Designing an antibody Fv against a cupin domain

How does an antibody grip a surface where arginines sit among glutamates, beside a loop carrying two prolines? A charge that attracts one residue may repel its neighbour. That is the problem at this site on a cupin domain-containing protein from Deinococci.

Target: MQTKPIADARHFSLREVQRQEIVSHEGVRIDLLCFEAGQRLEGPPDIGGCVYQVLEGEALVREPSGSTRLGKGVLALIGAGQEHTIENAGGGLLVVMRTRSV

Starting Fv: VH: QVQLQQSGPRLVRPSQTLSLTCAISGDSITTSGYSWNWIRQSPSRGLEWLGYTEYGNSWKNDYAVSVKSRITVNPDTSRNQFTLQLNSVTPEDTALYYCARVNENYDKQYWGQGTLVTVSS VL: QSALTQPASVSGSPGQSITISCTGTSSDVGGGKFVSWYQQHPDKAPKVLLYYLNKRASGVSSRFSGSKSGNTASLTISGLQAEDQADYHCSSQVRVNVFVFGGGTKLTVL

In silico complex, binder last:
Amino acid sequence: MQTKPIADARHFSLREVQRQEIVSHEGVRIDLLCFEAGQRLEGPPDIGGCVYQVLEGEALVREPSGSTRLGKGVLALIGAGQEHTIENAGGGLLVVMRTRSV
Amino acid sequence: QVQLQQSGPRLVRPSQTLSLTCAISGDSITTSGYSWNWIRQSPSRGLEWLGYTEYGNSWKNDYAVSVKSRITVNPDTSRNQFTLQLNSVTPEDTALYYCARVNENYDKQYWGQGTLVTVSS
Amino acid sequence: QSALTQPASVSGSPGQSITISCTGTSSDVGGGKFVSWYQQHPDKAPKVLLYYLNKRASGVSSRFSGSKSGNTASLTISGLQAEDQADYHCSSQVRVNVFVFGGGTKLTVL
Repeated sequence: MQTKPIADARHFSLREVQRQEIVSHEGVRIDLLCFEAGQRLEGPPDIGGCVYQVLEGEALVREPSGSTRLGKGVLALIGAGQEHTIENAGGGLLVVMRTRSV
Repeated sequence: QVQLQQSGPRLVRPSQTLSLTCAISGDSITTSGYSWNWIRQSPSRGLEWLGYTEYGNSWKNDYAVSVKSRITVNPDTSRNQFTLQLNSVTPEDTALYYCARVNENYDKQYWGQGTLVTVSS
Repeated sequence: QSALTQPASVSGSPGQSITISCTGTSSDVGGGKFVSWYQQHPDKAPKVLLYYLNKRASGVSSRFSGSKSGNTASLTISGLQAEDQADYHCSSQVRVNVFVFGGGTKLTVL
């Protein structure tokens, strides 16, 4: 069993969304994404798709078909090749865990 | 502004090791979300991706099947550069070699100037 | 030998539309893997035009578009201009950060 402290990856910048890998193991990659207010990220439509989990704050995920707000404790699955953006929709900081099959 | 500056020998004899260096300015090799790649180009083969290194939780590498037994891509954080080492070269390894930084979405790429390497006795 | 098959050359007249094909397999182009297209002028490094099949990189004209059907991706250049004369390369991701390229296509603007 291995453990990885999420707090070590929690970094913010006013210039752009901060991305830090937490885990990369046997086809699974987990990143922490840290957003200041108003920041957004174009999600890479990875080969296997991805799962977003909001750890802090509120996110807005935009897709061609519409948009969805995500709060703490909610998972969002984005299928392989699906276009999307994820942005900080709250008034404070946003922290999102992104899990990808690679 | 990110720039990649290549250096290394332009003539290598068969069976020797080809070594090239790519020096990075305007960014750190340890910045998360970027892969540091070697690509080569020849008239007979076109562009050929060779391999990469990437800093994440640890250093990661992967290589093209065609060269996997002979290639190493090594980061050097103290000098902010990365190297290509290709062992046991033959005249088929004659090519224009590029280094490149590629971001996670593949839409923002920075390529070095290219180094023409001839493998000949 | 390139992993992806492109025609060696294509030509067109100014103002016309041309299409460059890139044929792979179910393990790359056909398997939900993303395709990129690069433009390369003489004595220059390749420059990314399209990523994720059909998205344009920053500064790339809307005259460039991409599509895919089965194992074949296509780059379409509409309103052909003299400066479009270059080599064009496709690539496909076979896994995260692992790529294969086509053999390249020389576009001549007549």

All structures and binding changes here are computed predictions, not observations. Numbering is sequential along each chain, and each variant is built on and compared with the incumbent, the best design so far.

We begin with heavy-chain E to Q at position 104 and N to D at 105, plus light-chain Q to Y at 93. In CDR-H3, E104 forms salt bridges with target R19, R98 and R100, and N105 hydrogen-bonds to the target's E42 backbone. Q93 has no steady contact. Is predicted binding stronger or weaker?

Result: Much weaker. No reliable pose emerges. Neutralising a carboxylate among three arginines is a plausible cause, even with an acid added next door.

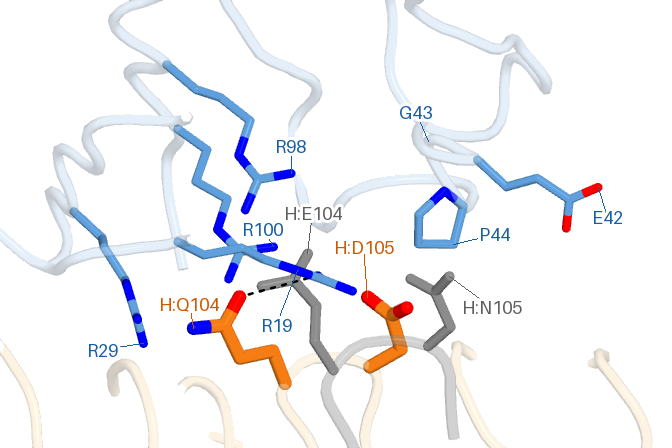
Heavy-chain E to Q at 104 and N to D at 105 (old side chains gray, new orange) appear with target R19, R98 and R100 (blue). The close-ups each come from a single predicted structure, whose polar contacts are dashed; the description keeps to bonds found in a majority of the models.

Take heavy-chain G to D at position 56, with light-chain F to Y at 34 and N to F at 54. G56 grazes target Q20 and E21, F34 rests against target P45 and D46, and N54 brushes target E83. Would this bind worse or better?

Result: Far worse, by prediction. The binding geometry is uncertain, though an acid near target E21 may be repelled.

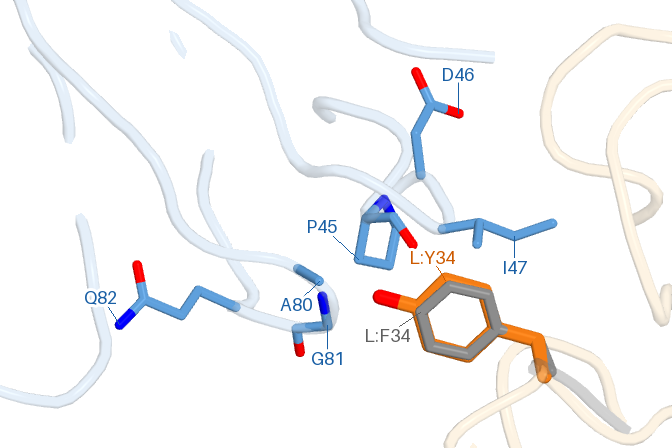
Light-chain F to Y at 34 is overlaid on the incumbent's pose beside target P45, D46 and I47.

Consider heavy-chain K to R at position 60 and N to D at 103, with light-chain G to R at 31. Only K60, in CDR-H2, has steady contacts, pairing with target E21 close to target R29. Could these substitutions tighten the hold?

Result: Yes, the predicted hold is tighter, and this becomes the incumbent. R60 keeps the salt bridge and lies against target R29, as flat guanidinium groups can despite their like charge. D103 pairs with target R19, R31 grazes target I47, and light-chain K33 gains a bridge to target E83. Any of these may contribute.

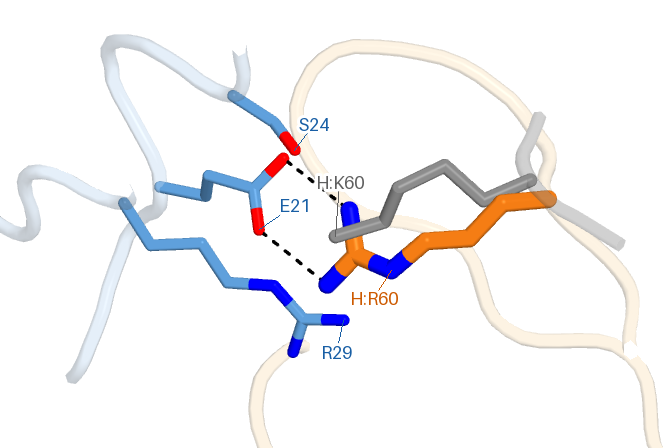
Heavy-chain K to R at 60 is shown with target E21, S24 and R29.

Now try heavy-chain R to K at position 60 and Y to Q at 106, with light-chain F to L at 34. R60 engages target E21 and R29, both rings touch target P45, and F34 also meets target I47. Improvement or liability?

Result: A predicted liability. K60 still pairs with target E21 and bonds to S24, but leaves R29. Neither Q106 nor L34 reaches target P45. Lost packing may explain the decline.

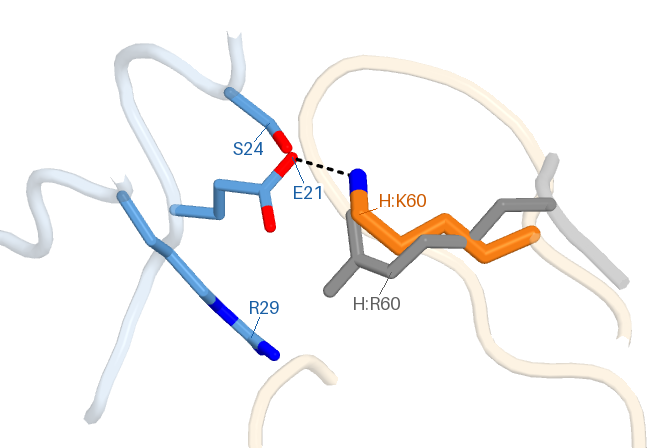
Heavy-chain R to K at 60 appears beside target E21, S24 and R29.

Suppose we make heavy-chain N to D at position 105 and Y to T at 106, with light-chain F to L at 34. N105 touches target E42 and P44, and both rings touch target P45. Is binding favoured or disfavoured?

Result: Neither, in the model, so the incumbent stays. D105 bridges target R19, R98 and R100, while heavy-chain E104 trades the first two for target R29. The salt bridges seem largely redistributed, and both rings' contacts with P45 vanish without net cost.

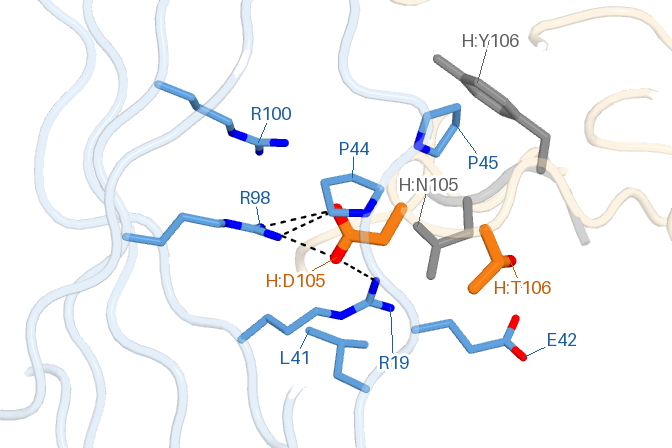
Heavy-chain N to D at 105 and Y to T at 106 appear with target R19, P45, R98 and R100.

Next come heavy-chain S to N at position 32 and Y to T at 106, with light-chain V to L at 96. S32, in CDR-H1, bonds to the target's R19 backbone, Y106 touches target P45, and V96 meets target V102. Is binding unchanged?

Result: No, predicted binding goes up, and all three substitutions carry forward. N32 lies against target Q20 and bonds to the E21 backbone, perhaps thanks to its longer reach. T106 grazes target E42, and L96 retains target V102. Heavy-chain N105 gains target L41, while heavy-chain E104 loses target R19 and R98.

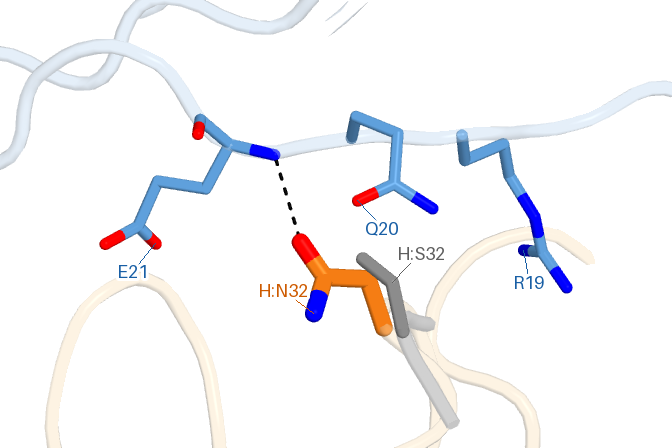
Heavy-chain S to N at 32 is drawn with target R19, Q20 and E21.

Take heavy-chain G to E at position 33, with light-chain F to Y at 34 and Q to M at 93. G33 skims target R19, F34 contacts target P45 and I47, and Q93 brushes that same isoleucine. Stronger or weaker?

Result: Much weaker in prediction, with no dependable pose to explain it. Both variants with light-chain Y34 fare badly, so its hydroxyl may fit poorly, but its companions could be responsible.

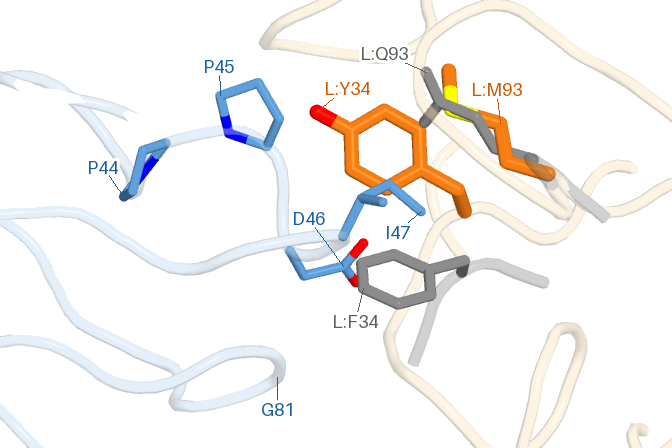
Light-chain F to Y at 34 and Q to M at 93 appear with target P45, I47 and G81.

Imagine heavy-chain Y to W at position 34 and N to M at 105, with light-chain Y to F at 52. Y34 grazes target E16 and R19, N105 hydrogen-bonds to target E42 and R98, and Y52 covers target P44 and P45. Worse or better?

Result: Computed binding is far worse. W34 has no steady contact, and F52 keeps both prolines. M105 lies against target R19 and L41 but lacks the amide's hydrogen bonds, a likely cost.

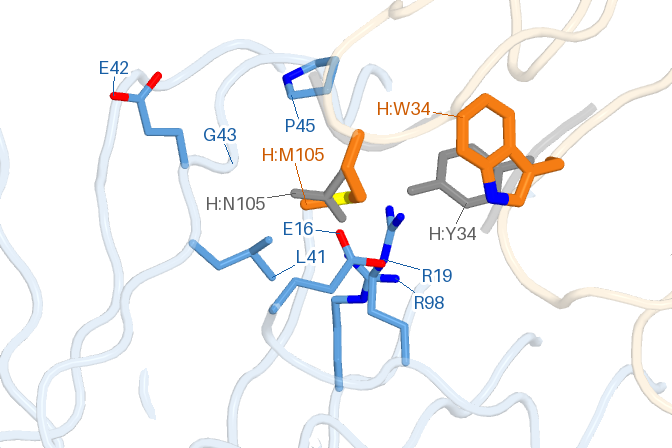
Heavy-chain N to M at 105 and Y to W at 34 appear with target E16, R19, E42 and R98.

Consider heavy-chain Y to L at position 34 and D to N at 107, with light-chain F to V at 34. Y34 skims target E16 and R19, D107 has no steady partner, and F34 touches target P45 and I47. Could the grip tighten?

Result: No, the predicted grip stays similar, and the incumbent remains. L34 grazes target R19, N107 stays unengaged, and V34 meets target D46. Light-chain Y52 gains a hydrogen bond to target G43 while light-chain Y51 loses one to target E42, possibly an even trade.

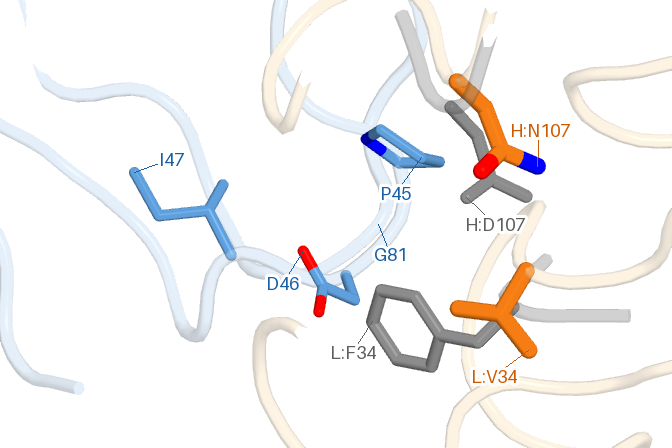
Light-chain F to V at 34 and heavy-chain D to N at 107 appear with target P45, D46 and I47.

Now change the heavy chain alone: Y to R at position 34, E to Q at 54 and D to N at 107. Y34 brushes target E16 and R19, E54 pairs with target R29 but sits near target E21, and D107 is unengaged. Does this help or hurt?

Result: It improves predicted binding, giving a new incumbent. R34 bridges target E16 despite nearby R19, Q54 only grazes target R29, and N107 finds no partner. Light-chain Y51 loses its bond to target E42. The new ion pair and reduced acid repulsion plausibly outweigh the losses.

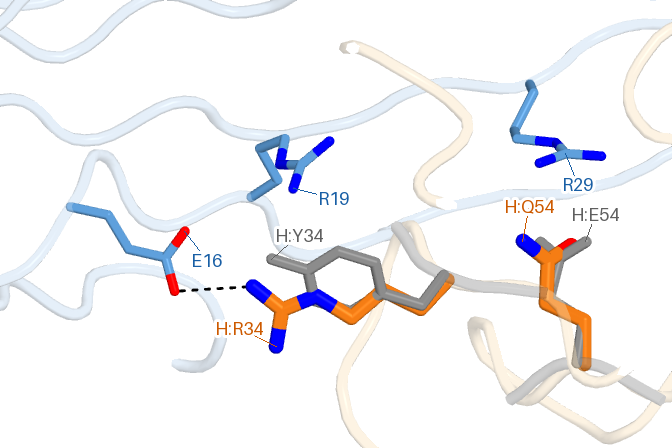
Heavy-chain Y to R at 34 and E to Q at 54 appear with target E16, R19 and R29.

Try heavy-chain R to K at position 60 and D to N at 103, with light-chain K to Q at 55. The old residues pair with target E21, R19 and E83, respectively. Does this favour or disfavour binding?

Result: It strongly disfavours predicted binding. The model cannot place the Fv reliably, but removing two salt-bridging charges is a reasonable suspect.

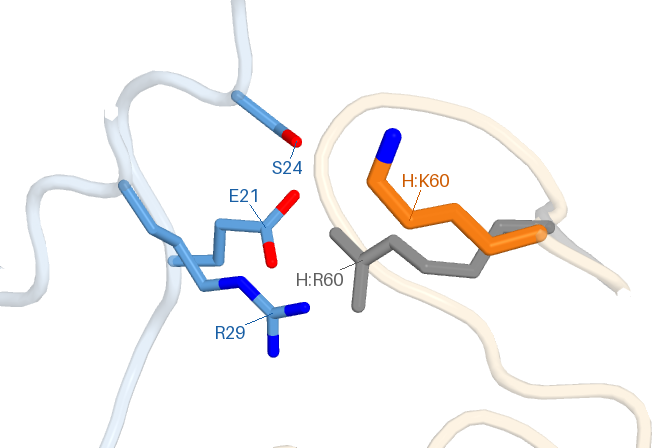
Heavy-chain R to K at 60 is overlaid on the incumbent's pose beside target E21, S24 and R29.

Take heavy-chain Q to E at position 54, R to K at 60 and N to D at 105. Q54 skims target R29, R60 engages target E21 and R29, and N105 bonds to target E42 and R98. Does binding stay the same?

Result: No, predicted binding goes down. E54 regains its bridge to target R29, K60 keeps both partners, and D105 bridges target R19 and R98. However, D105 loses the backbone bond and approaches target D46, which may offset the added attractions.

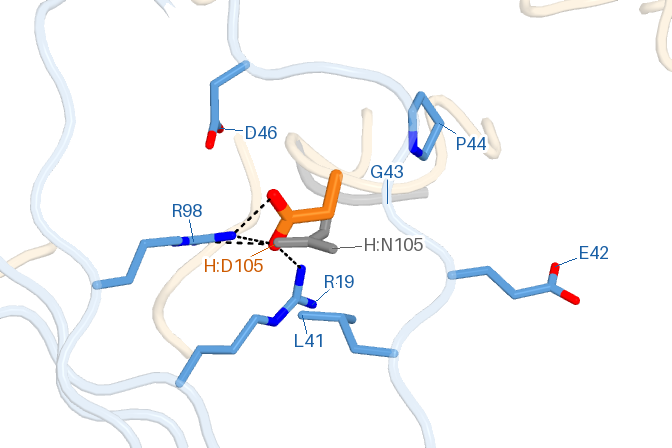
Heavy-chain N to D at 105 is shown with target R19, E42, D46 and R98.

Consider heavy-chain G to K at position 56 and E to Y at 104, with light-chain R to F at 31. G56 grazes target E21, E104 bridges target R29 and R100, and R31 has no steady contact. Which word fits, stronger or weaker?

Result: Weaker, by a large predicted margin, and the pose is unresolved. Losing the acid or crowding the glycine's position could each be responsible.

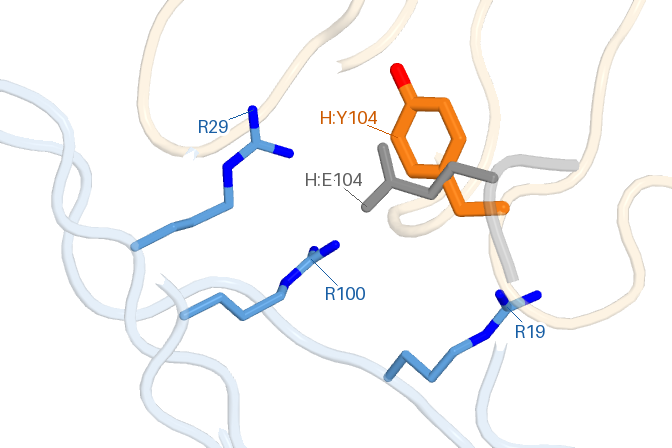
Heavy-chain E to Y at 104 is overlaid on the incumbent's pose with target R19, R29 and R100.

Suppose we make heavy-chain N to G at position 105, with light-chain Y to G at 52 and R to Y at 95. N105 bonds to target E42 and R98, Y52 covers target P44 and P45, and R95 brushes target I47. Would binding be worse or better?

Result: Far worse, the model predicts, with no trustworthy pose. The glycines presumably sacrifice side-chain bonding and packing while loosening the loops.

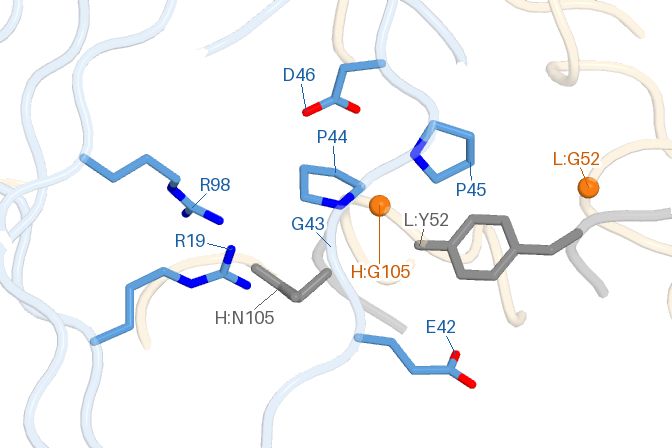
Heavy-chain N to G at 105 and light-chain Y to G at 52 appear with target E42, P44, P45 and R98.

Now try heavy-chain Q to E at position 54 and R to K at 60, with light-chain R to L at 95. Q54 grazes target R29, R60 engages target E21 and R29, and R95 skims target I47. Could this hold tighter?

Result: No, the predicted hold is looser. E54 bridges target R29, K60 keeps both partners, and L95 has no steady contact. Light-chain F34 loses target G81, but hydrogen bonds form elsewhere, so the contacts do not clearly explain the decline.

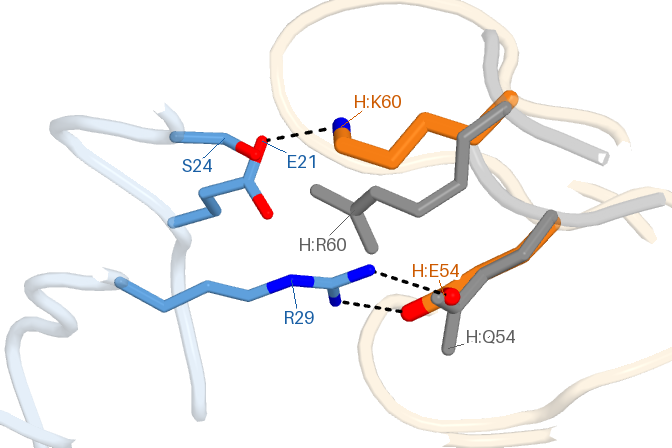
Heavy-chain R to K at 60 and Q to E at 54 appear with target E21, S24 and R29.

Take heavy-chain R to Q at position 60, with light-chain R to Y at 31 and R to V at 95. R60 contacts target E21 and R29, R31 is unengaged, and R95 grazes target I47. Asset or liability?

Result: A large predicted liability. Q60 only hydrogen-bonds to target E21, while Y31 and V95 add no contacts. Light-chain K55 loses its bridge to target E83, and heavy-chain E104 nears target D31. Poorer charge matching is a likely cause.

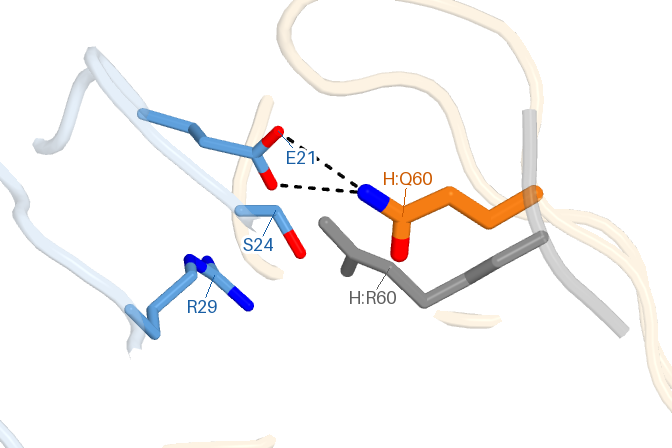
Heavy-chain R to Q at 60 is drawn with target E21, S24 and R29.

The best design carries heavy-chain N32, R34, Q54, R60, D103, T106 and N107, with light-chain R31 and L96. It is predicted to bind far better than the start, with moderate confidence in its interface.

Final Fv: VH: QVQLQQSGPRLVRPSQTLSLTCAISGDSITTNGRSWNWIRQSPSRGLEWLGYTQYGNSWRNDYAVSVKSRITVNPDTSRNQFTLQLNSVTPEDTALYYCARVDENTNKQYWGQGTLVTVSS VL: QSALTQPASVSGSPGQSITISCTGTSSDVGRGKFVSWYQQHPDKAPKVLLYYLNKRASGVSSRFSGSKSGNTASLTISGLQAEDQADYHCSSQVRLNVFVFGGGTKLTVL

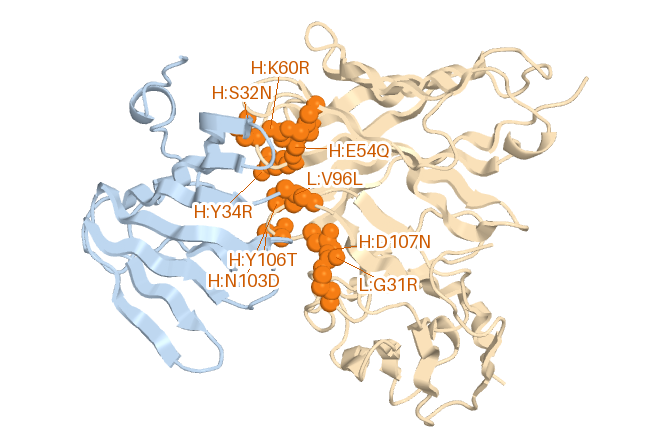
The final complex shows the target in pale blue and the binder in pale orange, with side chains changed from the start as orange spheres.

What does this target want? Substitutions always come in groups here, so individual roles are inferred. The predictions favour heavy-chain acids at 103 and 104 facing target R19, R29 and R100, and heavy-chain arginines at 34 and 60 facing target E16 and E21. They favour neutral amides at heavy-chain 32 and 105, which bond to the target's backbone, and at 54, near opposite charges. Light-chain Y52 and F34 cover the target's proline loop, K55 pairs with target E83, and L96 meets target V102.

The predictions tolerate smaller hydrophobic residues at light-chain 34 in some combinations, but argue against tyrosine there. They also discourage charged replacements for heavy-chain G33 or G56, and giving up heavy-chain R60, E104 or the polar side chain at 105. Above all, they favour a charge that suits its whole neighbourhood, since an extra salt bridge does not guarantee tighter predicted binding.